Side-Chain Variants of a Nanobody against a Flavodoxin-like Domain-Containing Protein

The target was a flavodoxin-like domain-containing protein from Ignisphaera aggregans.

Target sequence: MWVCIVYYSKTGVTERAVSHLAVELRKRGAEVKVFSVKPVKDYYPKLLHLNPRLIYETITGKSIEVTGLKHFDPNLCRALVVATPIWFGRPSPPITTFIKMFANKVKCPVYALATSIMGKDYAARLRKLLEEMGYSVKGCASLVRGVSYSELHGLLEDILRSIEKT

Starting nanobody, numbered sequentially along the chain: QVQLQESGGGLVQPGGSLRLSCAASGRIDGVFLMSWFRQAPGKEREFVATAILRLGNVFYADSVQGRFTVSRDNAKNTVYLQMNSLKPEDTAVYYCAIKLEGSFTDHYDYWGQGTQVTVSS

Modelled complex:
């Protein structure tokens, strides 16, 4: 049984946060599997907030074709971390697709990690979406501009506390 | 060839209102998205609102939600941005942009030249 981390990262911000969390979990004796979800048709890397395809897919929440989930089995996860950049107040399309794909199929505790460049704490909004789709969210963290990992540390401790009870 | 021109900008006091127009020269068939962006001095261009024409949906940036309204006059190929309860932080050049159906790129097909909105006491 693993701590599973499912994430998308376009600019590396989310990926660096996920890598840090995975390292710290492993140092504390957790077995961690990391799943990088990617759109089959990737976005042009510049001016993402001006991209009409990115805007449409993010705002409508339309499911897209993704890779990176071939070996993901929620029944093998003792905890699930869902990590995504926040665009227009919403999760990125690859993670929205994941959330829809596994709605009501994840029984383990879920932890939400939101990253954003501009804006407020979006972790509560991500948590609400996950709960509406049947996930049991037990903690969340929001990283704005990657300025402070203090919320990531709190998330780490929440995960460790949960898996130590099982 | 299509050219977009924004109009209706100006100087307004905080709490005031402006209505921006985006007019297209030439015939536009098959518009998929009509969007508004803005750029303040020294900042990157940012999303304001988009109308998804096939769905009839309009979405707004959190910073303008409840204050700005997008509408379209299909007969005139014109998109409007009604801006109410204006704040100093709304000061920017406002741009409209159009994405056509059948165009599968990560860029808008046409951009307007911009219109200045200034909100100051």
């Amino acid at each position: 049984m693993w701590v599973c981390i499912v994430y998308y990262s376009k600019t590396g911000v989310t990926e660096r946060a996920v890598s840090h969390l995975a390292v710290e979990l492993r140092k504390r004796g957790a077995e961690v599997k990391v799943f990088s979800v990617k759109p089959v048709k990737d976005y042009y890397p510049k001016l993402l907030h001006l991209n009409p395809r990115l805007i449409y897919e993010t705002i409508t929440g339309k499911s897209i074709e993704v890779t990176g989930l071939k070996h993901f089995d929620p029944n093998l996860c003792r905890a699930l971390v869902v990590a995504t950049p926040i665009w227009f107040g919403r999760p990125s399309p690859p993670i929205t697709t994941f959330i829809k794909m596994f709605a009501n199929k994840v029984k383990c505790p879920v932890y939400a990690l939101a990253t954003s460049i501009m804006g407020k704490d979006y972790a509560a909004r991500l948590r609400k979406l996950l709960e509406e789709m049947g996930y049991s969210v037990k903690g969340c963290a929001s990283l704005v501009r990657g300025v402070s990992y203090s919320e990531l540390h709190g998330l780490l401790e929440d995960i460790l506390r949960s898996i130590e009870k099982t | 060839q299509v050219q977009l021109q924004e109009s209706g900008g100006g100087l307004v006091q905080p709490g005031g209102s402006l209505r921006l127009s985006c007019a297209a020269s030439g015939r536009i068939d098959g518009v998929f998205l009509m969007s508004w962006f803005r750029q303040a001095p020294g900042k990157e261009r940012e999303f304001v609102a988009t109308a998804i024409l096939r769905l009839g949906n309009v979405f707004y940036a959190d910073s303008v939600q409840g204050r700005f309204t997008v509408s379209r006059d299909n007969a005139k190929n014109t998109v409007y941005l009604q801006m109410n309860s204006l704040k100093p932080e709304d000061t920017a050049v406002y741009y409209c942009a159009i994405k056509l159906e059948g165009s599968f790129t990560d860029h808008y097909d046409y951009w307007g030249q911009g219109t200045q909105v200034t909100v100051s006491s």

All structures and binding effects below were computed rather than measured, and experiments could show something different.

1. The first variant carried two substitutions in the starting design, L33F in CDR1 and F104Y in CDR3. L33 had packed against the target's P52 and Y56, and F104 against the target's K41 and R53. The variant scored level with the starting design, which remained the current lead. F33 kept both of its predecessor's contacts, whereas Y104 only grazed K41. Phenylalanine is as apolar as leucine, which probably explains why position 33 accepted it beside a proline and a tyrosine.

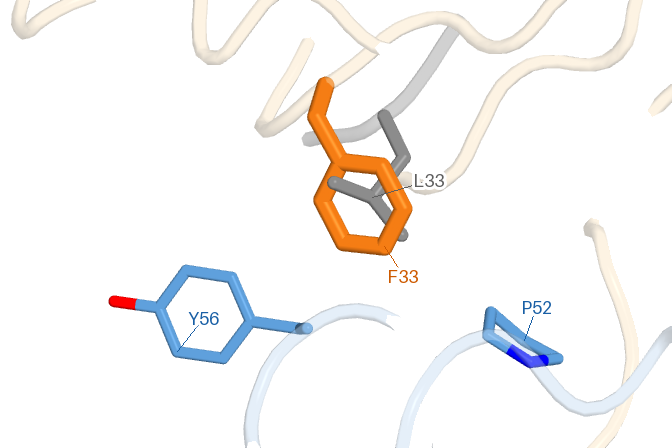
Close-up of L33F, with the old side chain in gray, the new one in orange, and the target's P52 and Y56 in blue. Each close-up shows one of several predicted models, with close polar atoms joined by dashes; some don't hold up in repeat predictions, and the text doesn't count them.

2. The second variant combined I52S and F59L in CDR2 with F104L and D106N in CDR3. In the current lead, I52 packed on the target's Y56, F59 on I59 and R90, and F104 on K41 and R53. D106 made a salt bridge with R53, hydrogen bonds to N51 and to the backbone of Y44, and packing contacts with Y44 and N51. Predicted binding was far weaker, and the lead was unchanged. No reliable placement on the target was obtained, so the new contacts are unknown. One plausible contributor was D106N, since asparagine has no charge to pair with R53, but the four substitutions were not separated.

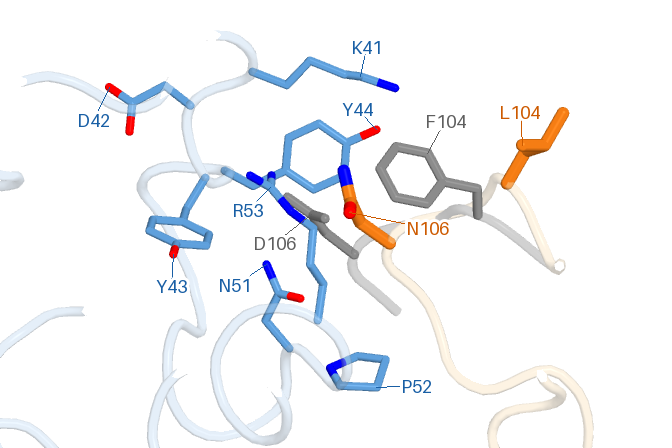
Close-up of D106N and F104L, with the target's K41, D42, Y43, Y44, N51, P52 and R53.

3. The third variant introduced V58E in CDR2 and S103T, F104L and Y108F in CDR3. V58 and S103 had no steady contact with the target; F104 packed on K41 and R53, and Y108 on P52 and I55. This variant ranked higher than the starting design and became the current lead, carrying all four substitutions forward. E58 and T103 still made no steady contact. L104 packed on the target's P52, R53 and Y56, while F108 kept P52 and I55 and added L50. The backbone of T105 also gained a hydrogen bond with the backbone of R53, and W111 reached L50. Losing the tyrosine hydroxyl may have suited F108 to these apolar neighbors, though the gain cannot be assigned to one substitution.

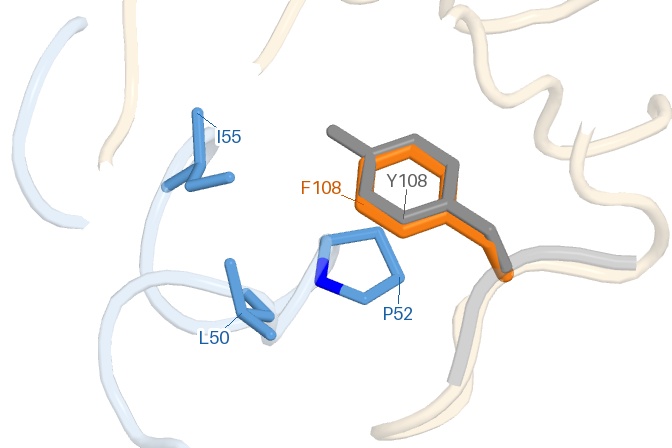
Close-up of Y108F, with the target's L50, P52 and I55.

4. The fourth variant placed F32L in CDR1, F59Y in CDR2, and K99Y and L104F in CDR3, the last restoring the starting residue. F32 had packed on the target's Y56, F59 on I59 and F88, K99 on P52, and L104 on P52, R53 and Y56. Its score matched that of the current lead, which was retained. L32 held Y56, Y59 added a hydrogen bond to the backbone of F88, and Y99 added packing on R53. F104, however, lost its packing and kept only a hydrogen bond from its own backbone to K41, while T105 lost its bond with R53. Gains and losses may simply have offset one another.

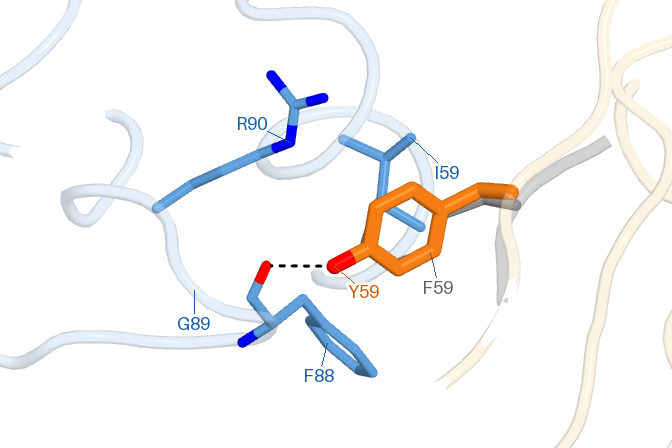
Close-up of F59Y, with the target's I59, F88, G89 and R90.

5. The fifth variant paired F32Y in CDR1 with T105M in CDR3. F32 packed on the target's Y56, and T105 contributed the backbone-to-backbone hydrogen bond with R53. The pair was computed to be strongly unfavorable, and the lead stood. The nanobody was also placed differently: Y32 now packed on H49, L50 and I55 and hydrogen-bonded to the backbone of H49 and L50, while M105 packed on L48, H49, L54 and W87 and bonded through its backbone to that of F88. Methionine's apolar side chain may have favored this other placement.

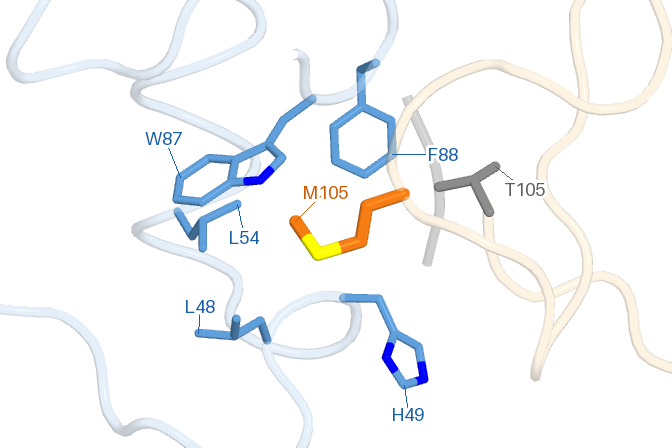
Close-up of T105M, with the old binder laid onto the new pose and the target's L48, H49, L54, W87 and F88.

6. The sixth variant joined L33V in CDR1 to T105I in CDR3. L33 packed on the target's P52 in the current lead, and T105 held its backbone bond with R53. Predicted binding again fell far below that of the lead, which was kept. The placement shifted once more, with I105 packing on L48, H49, L54 and W87 and bonding backbone to backbone with F88. V33 made only slight contact with I55. Isoleucine, like methionine, is apolar, which may be why it settled against the same target residues.

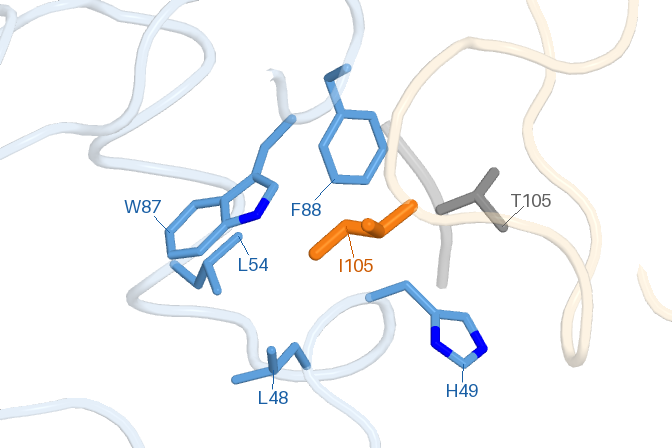
Close-up of T105I, with the old binder laid onto the new pose and the target's L48, H49, L54, W87 and F88.

7. The seventh variant changed two CDR3 residues, T105L and F108I. T105 was bonded through its backbone to R53, and F108 packed on the target's L50, P52 and I55. The variant ranked far lower than the current lead, which did not change. Its placement was too uncertain to read any contacts. Isoleucine lacks the aromatic ring of F108, a possible cost beside P52, but T105L could equally have been responsible.

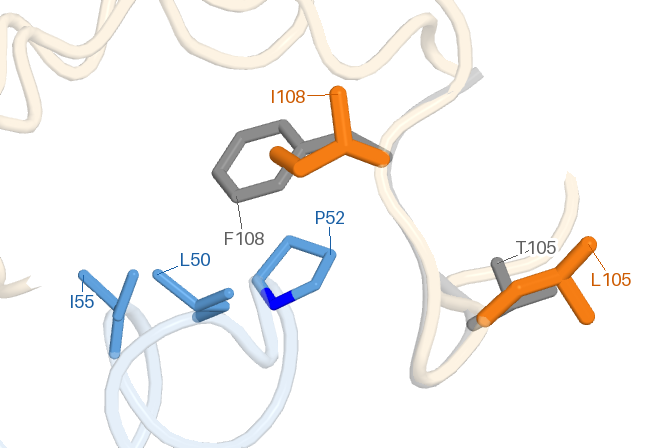
Close-up of F108I and T105L, with the target's L50, P52 and I55.

8. The eighth variant contained F32Y in CDR1, F59L in CDR2, and L104Y and H107I in CDR3. F32 packed on the target's Y56, F59 on I59 and F88, L104 on P52, R53 and Y56, and H107 on Y44. Together these substitutions were expected to hurt binding, and the lead was retained. Y32 and L59 preserved their predecessors' contacts, but Y104 made no steady contact and I107 left Y44 for a slight touch on P52. The bond between T105 and R53 also disappeared. The weakened CDR3 contacts offer a likely, though unisolated, explanation.

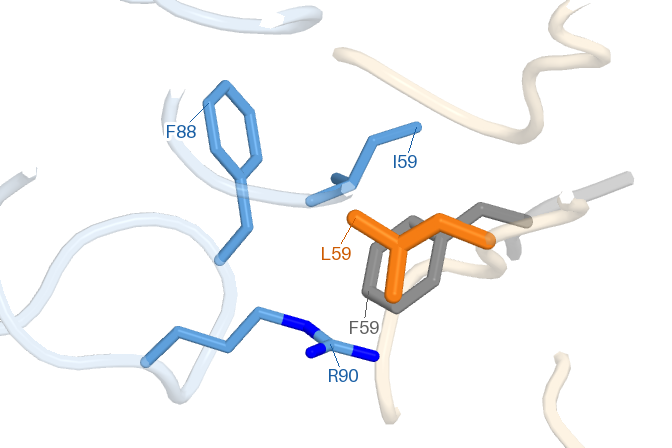
Close-up of F59L, with the target's I59, F88 and R90.

9. The ninth variant carried F32T in CDR1 and I52L in CDR2. Both original residues packed on the target's Y56. Predicted binding was stronger than for the current lead, so this variant replaced it, with both substitutions carried forward. T32 stayed on Y56, while L52 held Y56 and also reached I59. L104 lost its contact with P52, and W111 its contact with L50. Leucine's apolar side chain probably suited the added contact with I59, but the separate effect of F32T is unknown.

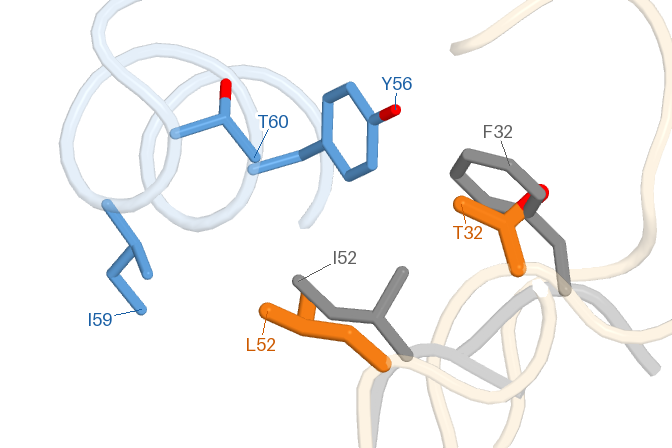
Close-up of I52L and F32T, with the target's Y56, I59 and T60.

10. The tenth variant altered four CDR3 residues: L104S, D106E, H107R and F108V. L104 packed on the target's R53 and Y56, H107 on Y44, and F108 on L50, P52 and I55; D106 kept its salt bridge with R53 and its contacts with Y44 and N51. The variant scored far below the current lead, which was kept. No dependable placement emerged. Glutamate preserves the charge of D106 but is longer, so size may matter there as well as charge, although three other substitutions accompanied it.

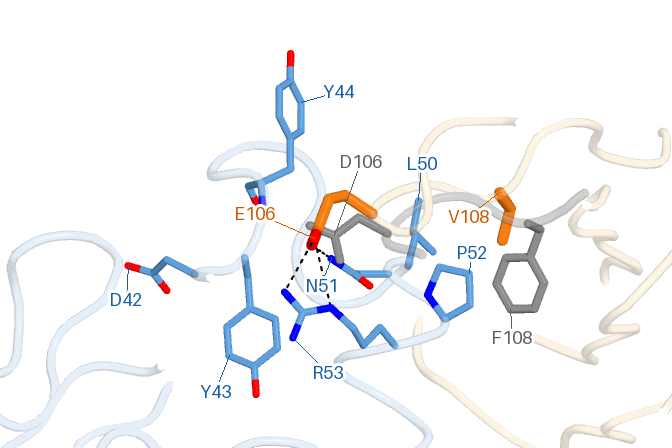
Close-up of D106E and F108V, with the target's D42, Y43, Y44, L50, N51, P52 and R53.

11. The eleventh variant combined L33V in CDR1, L52Y and F59R in CDR2, and D106W in CDR3. L33 packed on the target's P52, I55 and Y56, L52 on Y56 and I59, and F59 on I59, F88 and R90, while D106 paired with R53 and contacted Y44 and N51. This combination was computed to be highly unfavorable, leaving the lead in place. Its placement could not be trusted. Tryptophan is bulky and uncharged, so it could not replace the salt bridge of D106, a probable but unisolated cause.

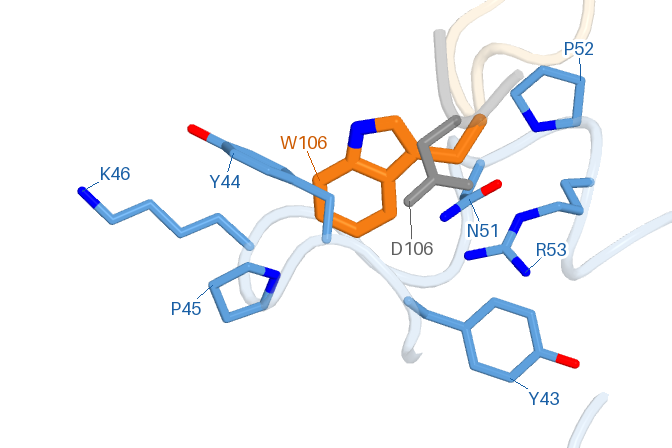
Close-up of D106W, with the variant laid onto the earlier design's pose and the target's Y43, Y44, P45, K46, N51, P52 and R53.

12. The twelfth variant contained I28T in CDR1 and L104I, T105M and H107D in CDR3. I28 had no steady target contact, L104 packed on the target's R53 and Y56, T105 bonded backbone to backbone with R53, and H107 packed on Y44. Predicted binding was much weaker, and the current lead survived. The nanobody adopted a different placement, in which M105 packed on L48, H49, L54 and W87 and bonded through its backbone to F88. I104 moved to I117 and M118, and D107 formed salt bridges with K120 and R125. Those opposite-charge pairs evidently did not rescue the predicted score.

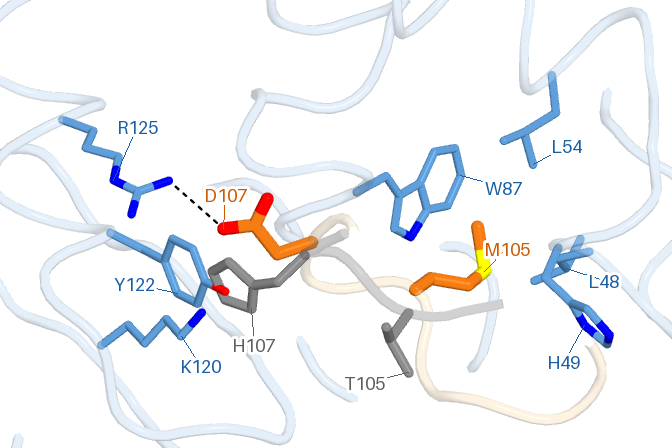
Close-up of T105M and H107D, with the old binder laid onto the new pose and the target's L48, H49, L54, W87, K120, Y122 and R125.

13. The thirteenth variant brought together L52V in CDR2 and K99Y, L104E and F108Y in CDR3. L52 packed on the target's Y56 and I59, K99 on P52, L104 on R53 and Y56, and F108 on L50, P52 and I55. It ranked about equal to the current lead and did not displace it. V52 kept only Y56, and Y108 only P52, but Y99 touched both P52 and R53. E104 formed a salt bridge with K62, and its backbone bonded to K41. This new charge pairing may have compensated for lost apolar packing.

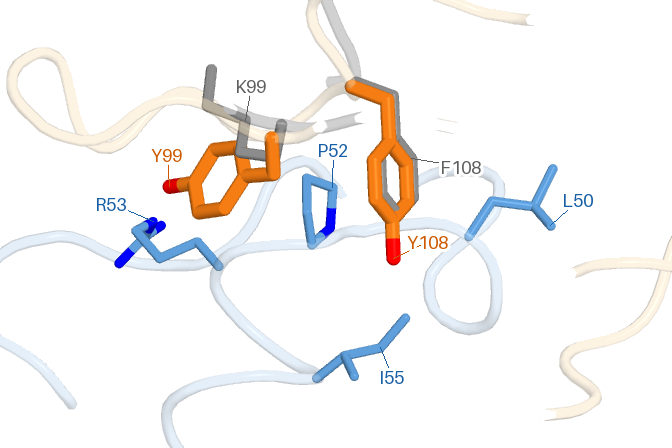
Close-up of F108Y and K99Y, with the target's L50, P52, R53 and I55.

14. The fourteenth variant carried L33I in CDR1, L52M in CDR2, and L104R and T105A in CDR3. L33 packed on the target's P52, I55 and Y56, L52 on Y56 and I59, and L104 on R53 and Y56; T105 was bonded to R53 through its backbone. The set was expected to hurt binding severely, and the lead was unchanged. M52 gained contacts with I55 and T60, and A105 retained the backbone bond. I33, however, kept only P52, R104 had no steady contact, and D106 lost its hydrogen bond to the backbone of Y44. Repulsion between R104 and the target's R53, both positively charged, may have contributed.

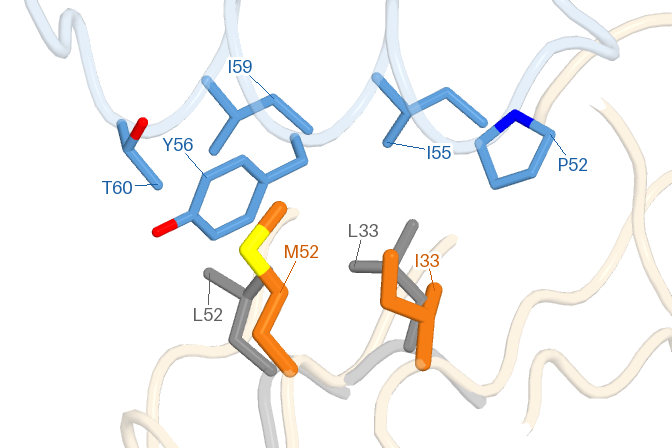
Close-up of L52M and L33I, with the target's P52, I55, Y56, I59 and T60.

15. The fifteenth variant combined L33T in CDR1 with L104E, T105N and F108Y in CDR3. L33 packed on the target's P52, I55 and Y56, L104 on R53 and Y56, and F108 on L50, P52 and I55, while T105 bonded to R53 through its backbone. The variant scored far below the current lead, which was retained. No trustworthy placement was found. L104E and F108Y had been tolerated together in the thirteenth variant, so suspicion falls on L33T, which replaces an apolar residue with a more polar one, or on T105N.

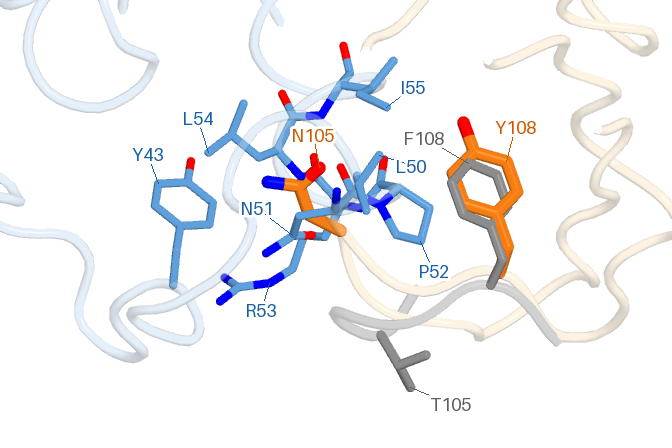
Close-up of T105N and F108Y, with the variant laid onto the earlier design's pose and the target's Y43, L50, N51, P52, R53, L54 and I55.

The ninth variant was the best design overall, with predicted binding far stronger than that of the starting nanobody. It carried F32T, I52L, V58E, S103T, F104L and Y108F.

Final nanobody: QVQLQESGGGLVQPGGSLRLSCAASGRIDGVTLMSWFRQAPGKEREFVATALLRLGNEFYADSVQGRFTVSRDNAKNTVYLQMNSLKPEDTAVYYCAIKLEGTLTDHFDYWGQGTQVTVSS

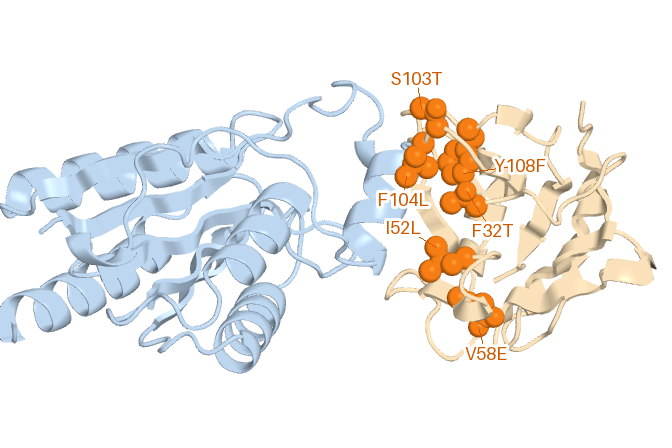
The whole final complex, with the target in pale blue, the binder in pale orange, and the side chains that differ from the start as orange spheres.

The predictions favor a binder that sets apolar side chains against the target's L50, P52, I55, Y56 and I59. At position 33, leucine served well and phenylalanine was tolerated, whereas every variant with valine, isoleucine or threonine fell far behind, always alongside other substitutions. Leucine is the favored choice at position 52, with valine tolerated in one combination. An aromatic residue is the safer choice at position 59, and phenylalanine at 108, although tyrosine was sometimes accepted at 108. Position 104 tolerated several residues, with leucine present in the best design.

The polar side of the interface called for a different chemistry. Keeping D106 is favored, because it pairs with the target's R53 and also contacts Y44 and N51; asparagine, glutamate and tryptophan all appeared in variants that fared far worse. T105 is also best left alone, since every variant that changed it was heavily penalized, and methionine or isoleucine there accompanied a different placement. Its bond with R53 does not fully explain this, because that bond was absent from two variants that matched their leads. H107 is likewise better kept. D62, which was never varied, paired with the target's R125 and hydrogen-bonded to Y122, so retaining it is reasonable but untested. Most of these substitutions were made in groups, so the lessons for single positions remain tentative.